# Reading a nanobody interface one mutation at a time

The target, bacterial 6-carboxy-5,6,7,8-tetrahydropterin synthase: MGTYLVSAEASFSAAHTLAGVDRCDRMHGHDWRIRLTVEVPEDKVGATGMAVDFRTVEALAAEAVADFDHRLLNELEAFKGVSPTAERVALEVSRRVRDRLEAALPEARLYEVEVWETPTYRVVYRP

The starting nanobody: QVQLVESGGGLVQPGRSLRLSCAASGYSLKNDLVAWYRQAPGKQRELVASIFSAGITHYADSVKGRFTISRDNGKNTVYLQMNSLKPEDTAVYYCNVPAKNYWGQGTQVTVSS

The predicted pose of the binder on its target:
Amino acid sequence: MGTYLVSAEASFSAAHTLAGVDRCDRMHGHDWRIRLTVEVPEDKVGATGMAVDFRTVEALAAEAVADFDHRLLNELEAFKGVSPTAERVALEVSRRVRDRLEAALPEARLYEVEVWETPTYRVVYRP
Amino acid sequence: QVQLVESGGGLVQPGRSLRLSCAASGYSLKNDLVAWYRQAPGKQRELVASIFSAGITHYADSVKGRFTISRDNGKNTVYLQMNSLKPEDTAVYYCNVPAKNYWGQGTQVTVSS
């Protein structure tokens, strides 16, 4: 039995500081990108013939990062007491998506979250 | 203190309509996905509908075309318009904010001849 992987992206501009790494008080700004991928078994495809509504996956991605834009990530409750590395961003986005997934796309499971801190630095989190 | 308070339930005949409200206090719903769930006696709680902050909606197959979820952020309230009610819609209906695991106390809907 096969599955479909369906992806959507979201982006945000945010700064962070990496406490305990050389210069812990220096702020770095980035244009971040995420890619959210959900998995749907082929036998769960509905009467429409679509695995999922792409706009729902887009809404999940956008809502998961909505409060990151134009922020210092260190100030967000989600990153209290931790350095908001790309790994921690990926994990937090994953948590936010999982919290919403049953209510938004009950036939899907979270497959992975990809985070680009820069155009070439990519982290992928698979739950 | 955060509260979600559902209202608008009642006893109605099949084919009639009800409008449920979920009003939040102590928490703004405007940036969150909000869902309606229902639980019939002896059954597991099931998703009925959900609405993203941006207005994108999802419906369970059993209610699609009959129920409409909407939000009014100015009143900090989410609604469920339930048309063409059937006996199988009989349940306690709960409002939920999944991101925070907030739940209301529920409102009873009974559809009976």

The site is a mostly helical surface, formed by target residues R55 to A66 on one side and D99 to A104 on the other, with P106 in the adjoining loop. It mixes small nonpolar side chains with charged ones, and the nanobody approaches it mainly through CDR1 and CDR2. Numbering is sequential along each chain and follows no antibody scheme.

All structures and outcomes here come from computation, and no affinity has been measured. Each candidate carries one or more binder mutations and is compared with the parent, the best design so far.

## 1. L33V

L33V pushes predicted binding sharply downward. In the parent, CDR1 residue L33 packs against target R100 while its backbone hydrogen-bonds to target E63. The valine candidate has no reliable docked structure. Valine is also hydrophobic, but it is shorter and branches next to the backbone, so it may fail to reach the surface that leucine covers.

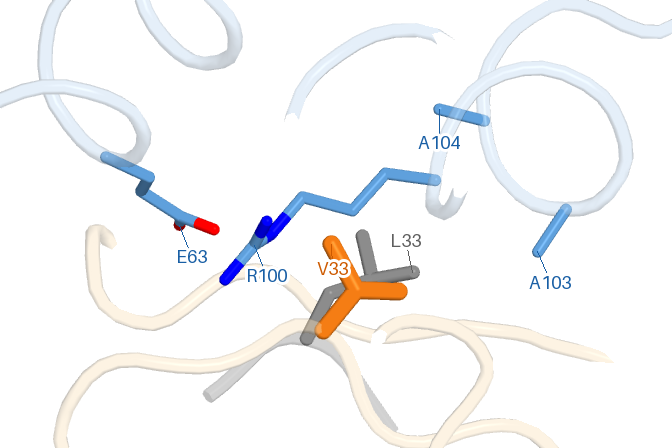
L33V beside target E63, R100, A103 and A104, with the old side chain in gray, the new one in orange and target residues in blue. Dashes in these pictures mark polar contacts in a single prediction; a bond that most other predictions lack is treated as absent in the text.

## 2. P98Y

With P98Y, modelled target engagement is greatly reduced. CDR3 residue P98 only grazes target D99, R100 and A103, and with tyrosine there the binder cannot be placed with confidence. A large aromatic ring may not fit, or the loop may need proline's rigidity.

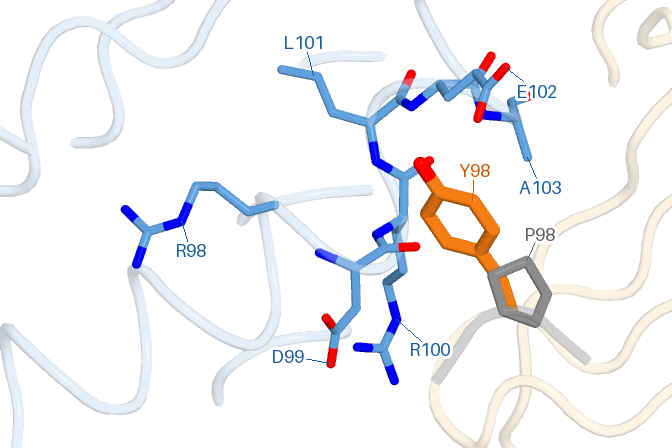
P98Y laid onto the parent's pose, near target D99, R100 and A103.

## 3. D32V/S50L

The predicted change in binding for D32V/S50L is a large decrease. In the parent, D32 in CDR1 forms a salt bridge with target R100, and S50 in CDR2 rests on target A103 and hydrogen-bonds to its backbone. Neither new side chain can make those polar interactions, and no dependable pose emerges. Either mutation, or both, could be responsible.

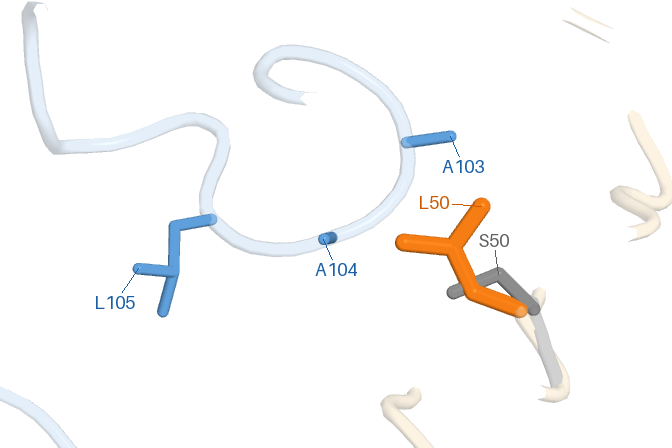
The S50L mutation laid onto the parent's pose, near target A103, A104 and L105.

## 4. S50T

The prediction places S50T below the parent. Threonine keeps both the hydrogen bond to the target A103 backbone and the packing on that residue, while binder H58 loses its packing on target P106. The extra methyl group may nudge a close fit, although the contacts give no clear explanation.

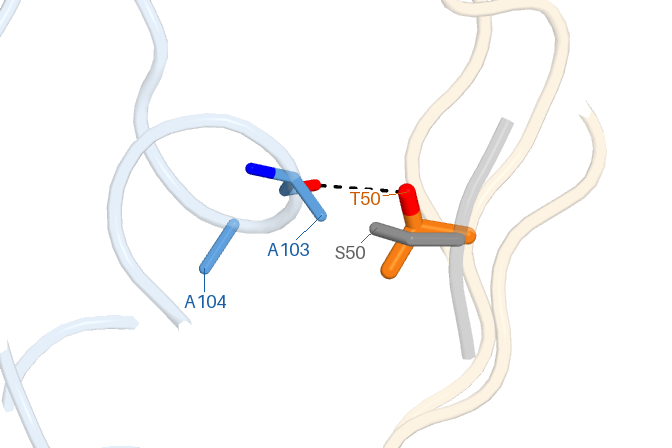
S50T beside target A103 and A104.

## 5. D32S/S50A

D32S/S50A is predicted to underperform the parent by a wide margin. Serine lacks the charge that pairs D32 with target R100, and alanine lacks the hydroxyl that S50 offers the target A103 backbone. No trustworthy complex results. Both replacements are small, so lost polar interactions are a likelier cause than crowding, though their effects cannot be separated.

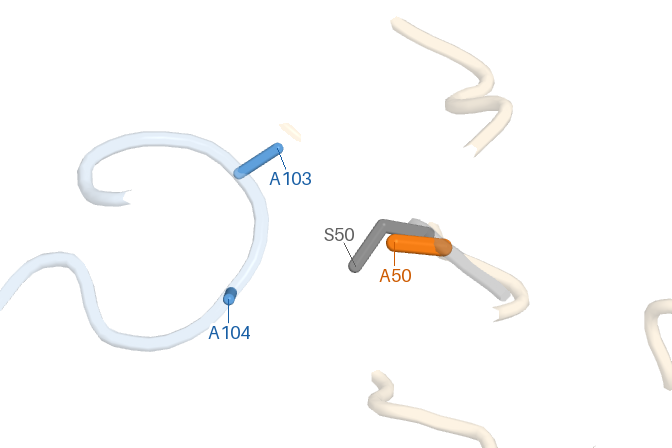
The S50A mutation beside target A103 and A104.

## 6. F52S/I56G

For predicted binding, F52S/I56G is strongly detrimental. In CDR2, F52 lies across target T56, A59, L60, E63 and A104, and I56 also covers target A59. Serine and glycine remove most of this nonpolar bulk, and the candidate finds no convincing pose. Leaving the target's hydrophobic patch uncovered is a plausible cause.

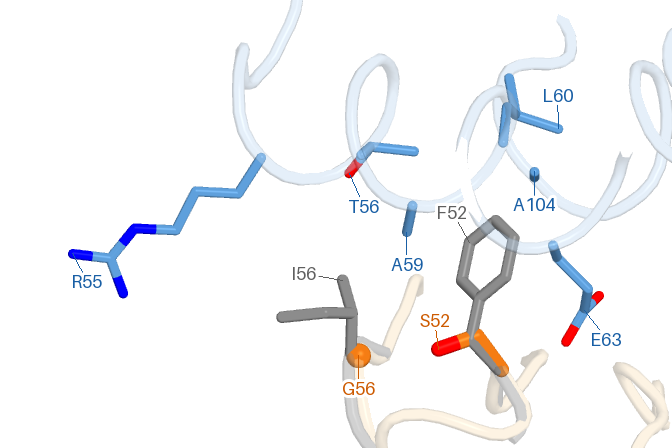
F52S/I56G laid onto the parent's pose, near target R55, T56, A59, L60, E63 and A104.

## 7. L33K/F52Q

L33K/F52Q drives expected binding steeply down. Lysine brings a positive charge to where L33 packs on the positively charged target R100. Glutamine puts a polar amide where F52 meets target A59, L60 and A104. Either mismatch could account for the absence of a reliable docked model.

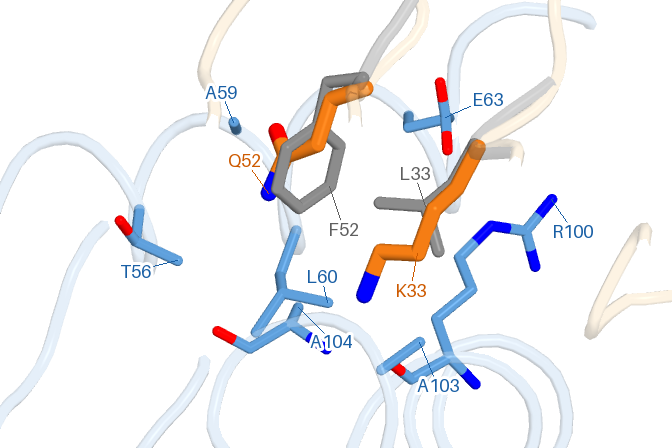
L33K/F52Q laid onto the parent's pose, near target A59, L60, E63, R100 and A104.

## 8. S50T/P98T

Computed engagement of the target falls far below the parent's with S50T/P98T. The parent's S50 hydrogen bond to target A103 and its light P98 contacts give way to an uncertain pose. S50T alone is less damaging (candidate 4), which suggests that replacing the proline adds a penalty, at least in this pairing.

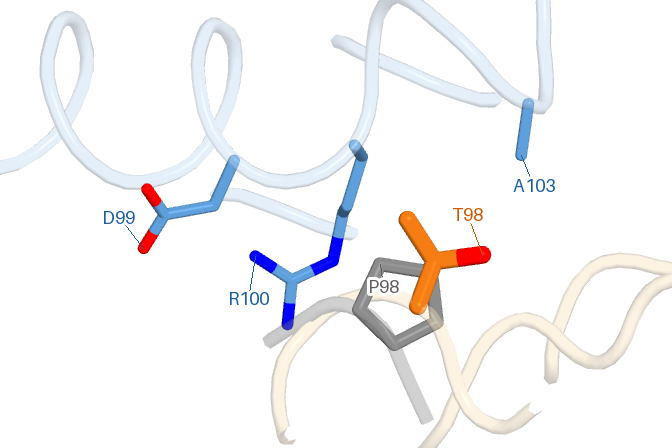
The P98T mutation beside target D99, R100 and A103.

## 9. A35Y

A35Y brings a large decrease in predicted binding. Binder A35, at the end of CDR1, just brushes target A103, and the tyrosine candidate cannot be docked confidently. A slight contact need not mean spare room: alanine may be what lets the two surfaces approach so closely.

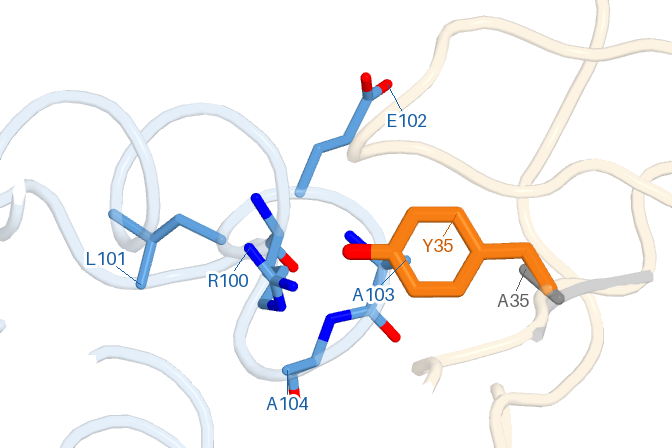
A35Y laid onto the parent's pose, near target R100, A103 and A104.

## 10. I56V/H58N

Modelling places I56V/H58N above the parent. In CDR2, V56 keeps isoleucine's contact with target A59 and adds one with target R55. H58 hydrogen-bonds to the target A104 backbone and packs on target P106, whereas N58 hydrogen-bonds to target T56. Elsewhere, binder P98 gains packing on target A103 as binder S50 loses it.

The smaller side chains may let CDR2 settle more comfortably, but neither mutation can be credited alone. Both are carried forward in the new parent.

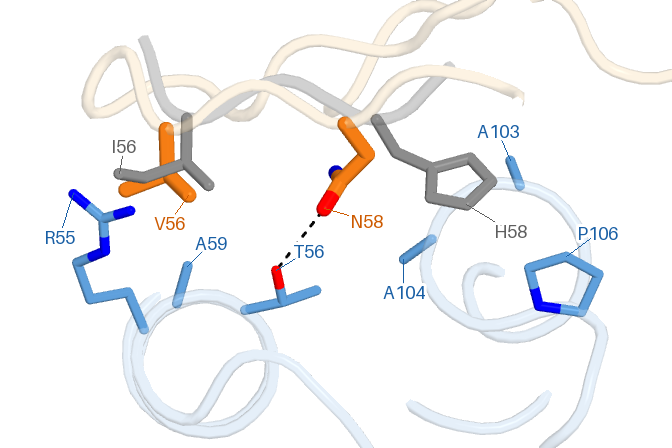
I56V/H58N among target R55, T56, A59, A103, A104 and P106.

## 11. F52L

F52L is predicted to outperform its parent. Leucine keeps phenylalanine's packing on target A59, L60 and A104 but gives up target T56 and E63. Its binder neighbors close in: L33 gains packing on target A104, S50 on target A103 and S53 on target E63. In exchange, framework L47 loses its packing on target P106, P98 its packing on target A103, and N58 its hydrogen bond to target T56.

Leucine seems large enough to cover the hydrophobic patch yet compact enough to let nearby residues reach the surface. The parent now carries F52L/I56V/H58N.

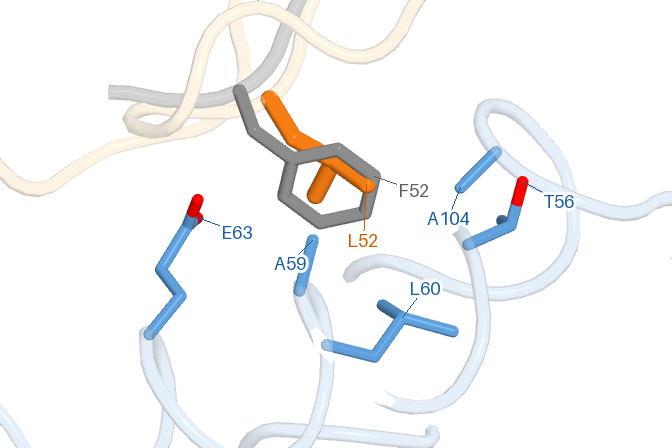
F52L beside target T56, A59, L60, E63 and A104.

## 12. P98D

P98D is highly detrimental to modelled binding. Proline lightly touches target D99 and A103, while aspartate keeps only the glancing contact with target D99. Like charges may repel here. However, uncharged replacements also fare poorly in candidates 2 and 8, so loss of proline's hold on the CDR3 backbone is the more general inference.

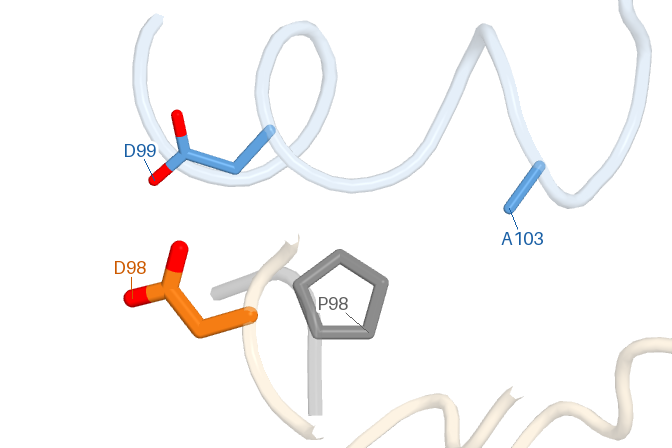
P98D beside target D99 and A103.

## 13. N58L

N58L moves predicted binding downward. In the current parent, N58 hydrogen-bonds to the backbone of target A103 and packs on target A104. Leucine keeps that packing and reaches target P106, but its side chain cannot hydrogen-bond. The added nonpolar contact apparently does not repay the lost polar one.

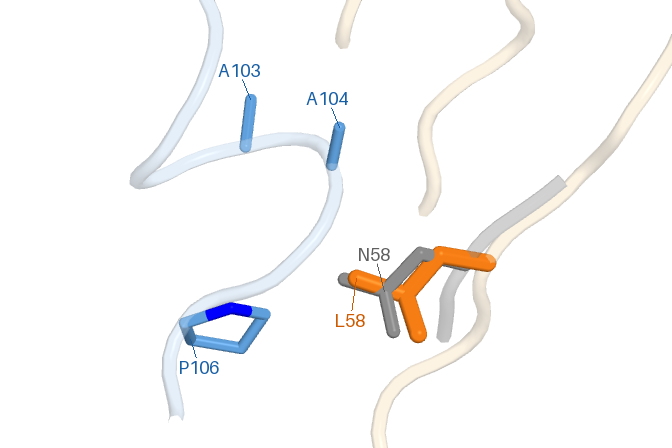
N58L beside target A103, A104 and P106.

## 14. L33E

With L33E, expected target engagement is much reduced. L33 now packs on target R100, A103 and A104, and its backbone still bonds to target E63. Glutamate might seem a partner for the arginine, but it also puts a charge near two alanines and an acidic residue, and no credible pose is found. Together with L33V, this suggests that both leucine's shape and its nonpolar character matter.

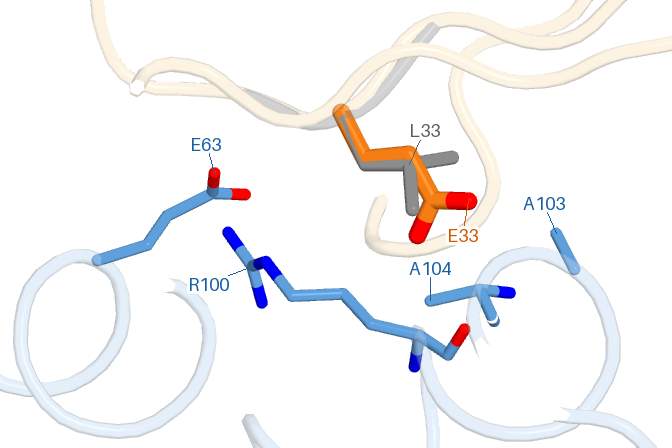
L33E laid onto the parent's pose, near target E63, R100, A103 and A104.

## 15. L52A/S53T

The computed effect of L52A/S53T on binding is a large decrease. Where L52 packs on target A59, L60 and A104, alanine only skims target A59 and E63. In CDR2, T53 retains all of serine's interactions with target E63. Binder L33 loses its backbone hydrogen bond to target E63 and its packing on target R100 and A103.

New packing of binder L47, V56 and A99 on target P106, R55 and R100, respectively, does not compensate. The contacts point toward an underfilled patch at binder position 52, but neither mutation is tested alone.

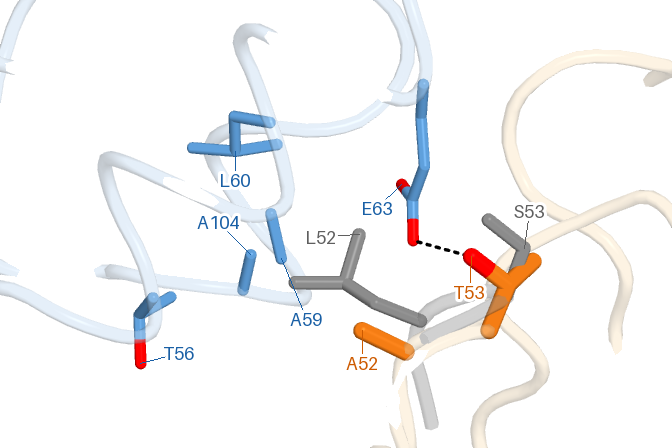
L52A/S53T beside target T56, A59, L60, E63 and A104.

## 16. L33S/S53Q

The prediction ranks L33S/S53Q far below the parent. S33 keeps the backbone hydrogen bond to target E63 and adds a side-chain one, but loses leucine's packing on target R100, A103 and A104. Q53 keeps its backbone bond and packing with target E63 but loses serine's side-chain bond. In effect, a hydrogen bond changes hands while nonpolar packing disappears, which probably explains the result, though both mutations may contribute.

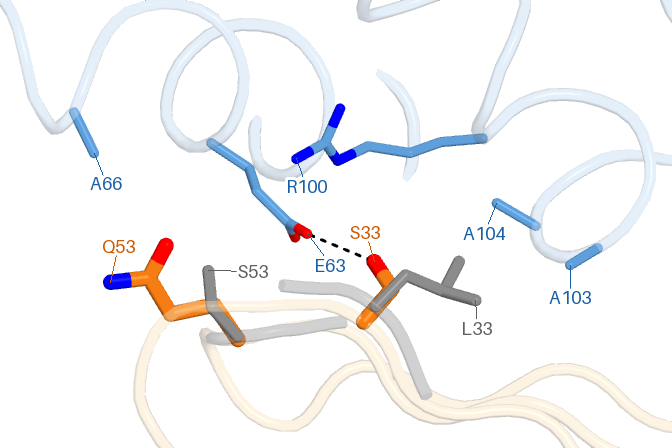
L33S/S53Q among target E63, A66, R100, A103 and A104.

## What this target wants from a binder

The best design is candidate 11, which carries F52L/I56V/H58N. It has a confidently modelled interface and is predicted to bind far better than the starting nanobody.

Its sequence: QVQLVESGGGLVQPGRSLRLSCAASGYSLKNDLVAWYRQAPGKQRELVASILSAGVTNYADSVKGRFTISRDNGKNTVYLQMNSLKPEDTAVYYCNVPAKNYWGQGTQVTVSS

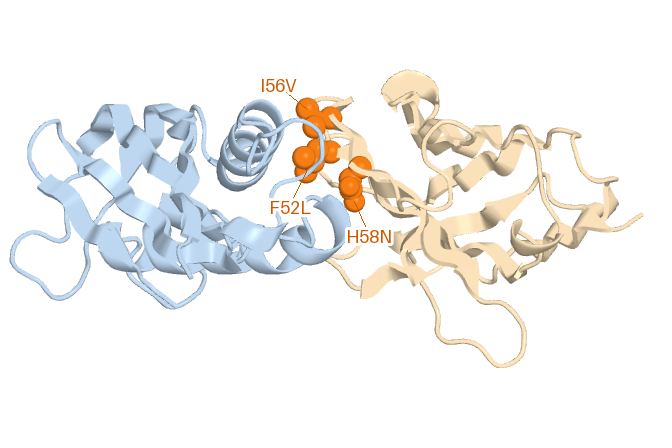
The final complex, with the target in pale blue, the binder in pale orange and the side chains that differ from the start as orange spheres.

The predictions favor a core of medium-sized aliphatic side chains. Binder L33 covers target R100, A103 and A104, and binder L52 covers target A59, L60 and A104, where it does better than phenylalanine. At the edges, binder V56 rests on target T56 and A59, and framework L47 on target A103.

Around this core, the models favor compact polar residues. Binder S50 and N58 hydrogen-bond to the target A103 backbone, and serine beats threonine at 50 just as asparagine beats leucine at 58. Binder S53 and the L33 backbone hold target E63. Binder D32 forms a salt bridge with target R100, despite lying near the like-charged target E63. D32 and S53 change only alongside other residues, so their individual importance is less certain.

The predictions argue against shortening or charging binder position 33, and against pairs of mutations that leave position 52 very small or polar. They also disfavor a bulky ring at position 35 and the replacements tried for P98, even though both positions make only light contact. The favored binder covers the target's nonpolar patch snugly and keeps its hydrogen bonds around the rim.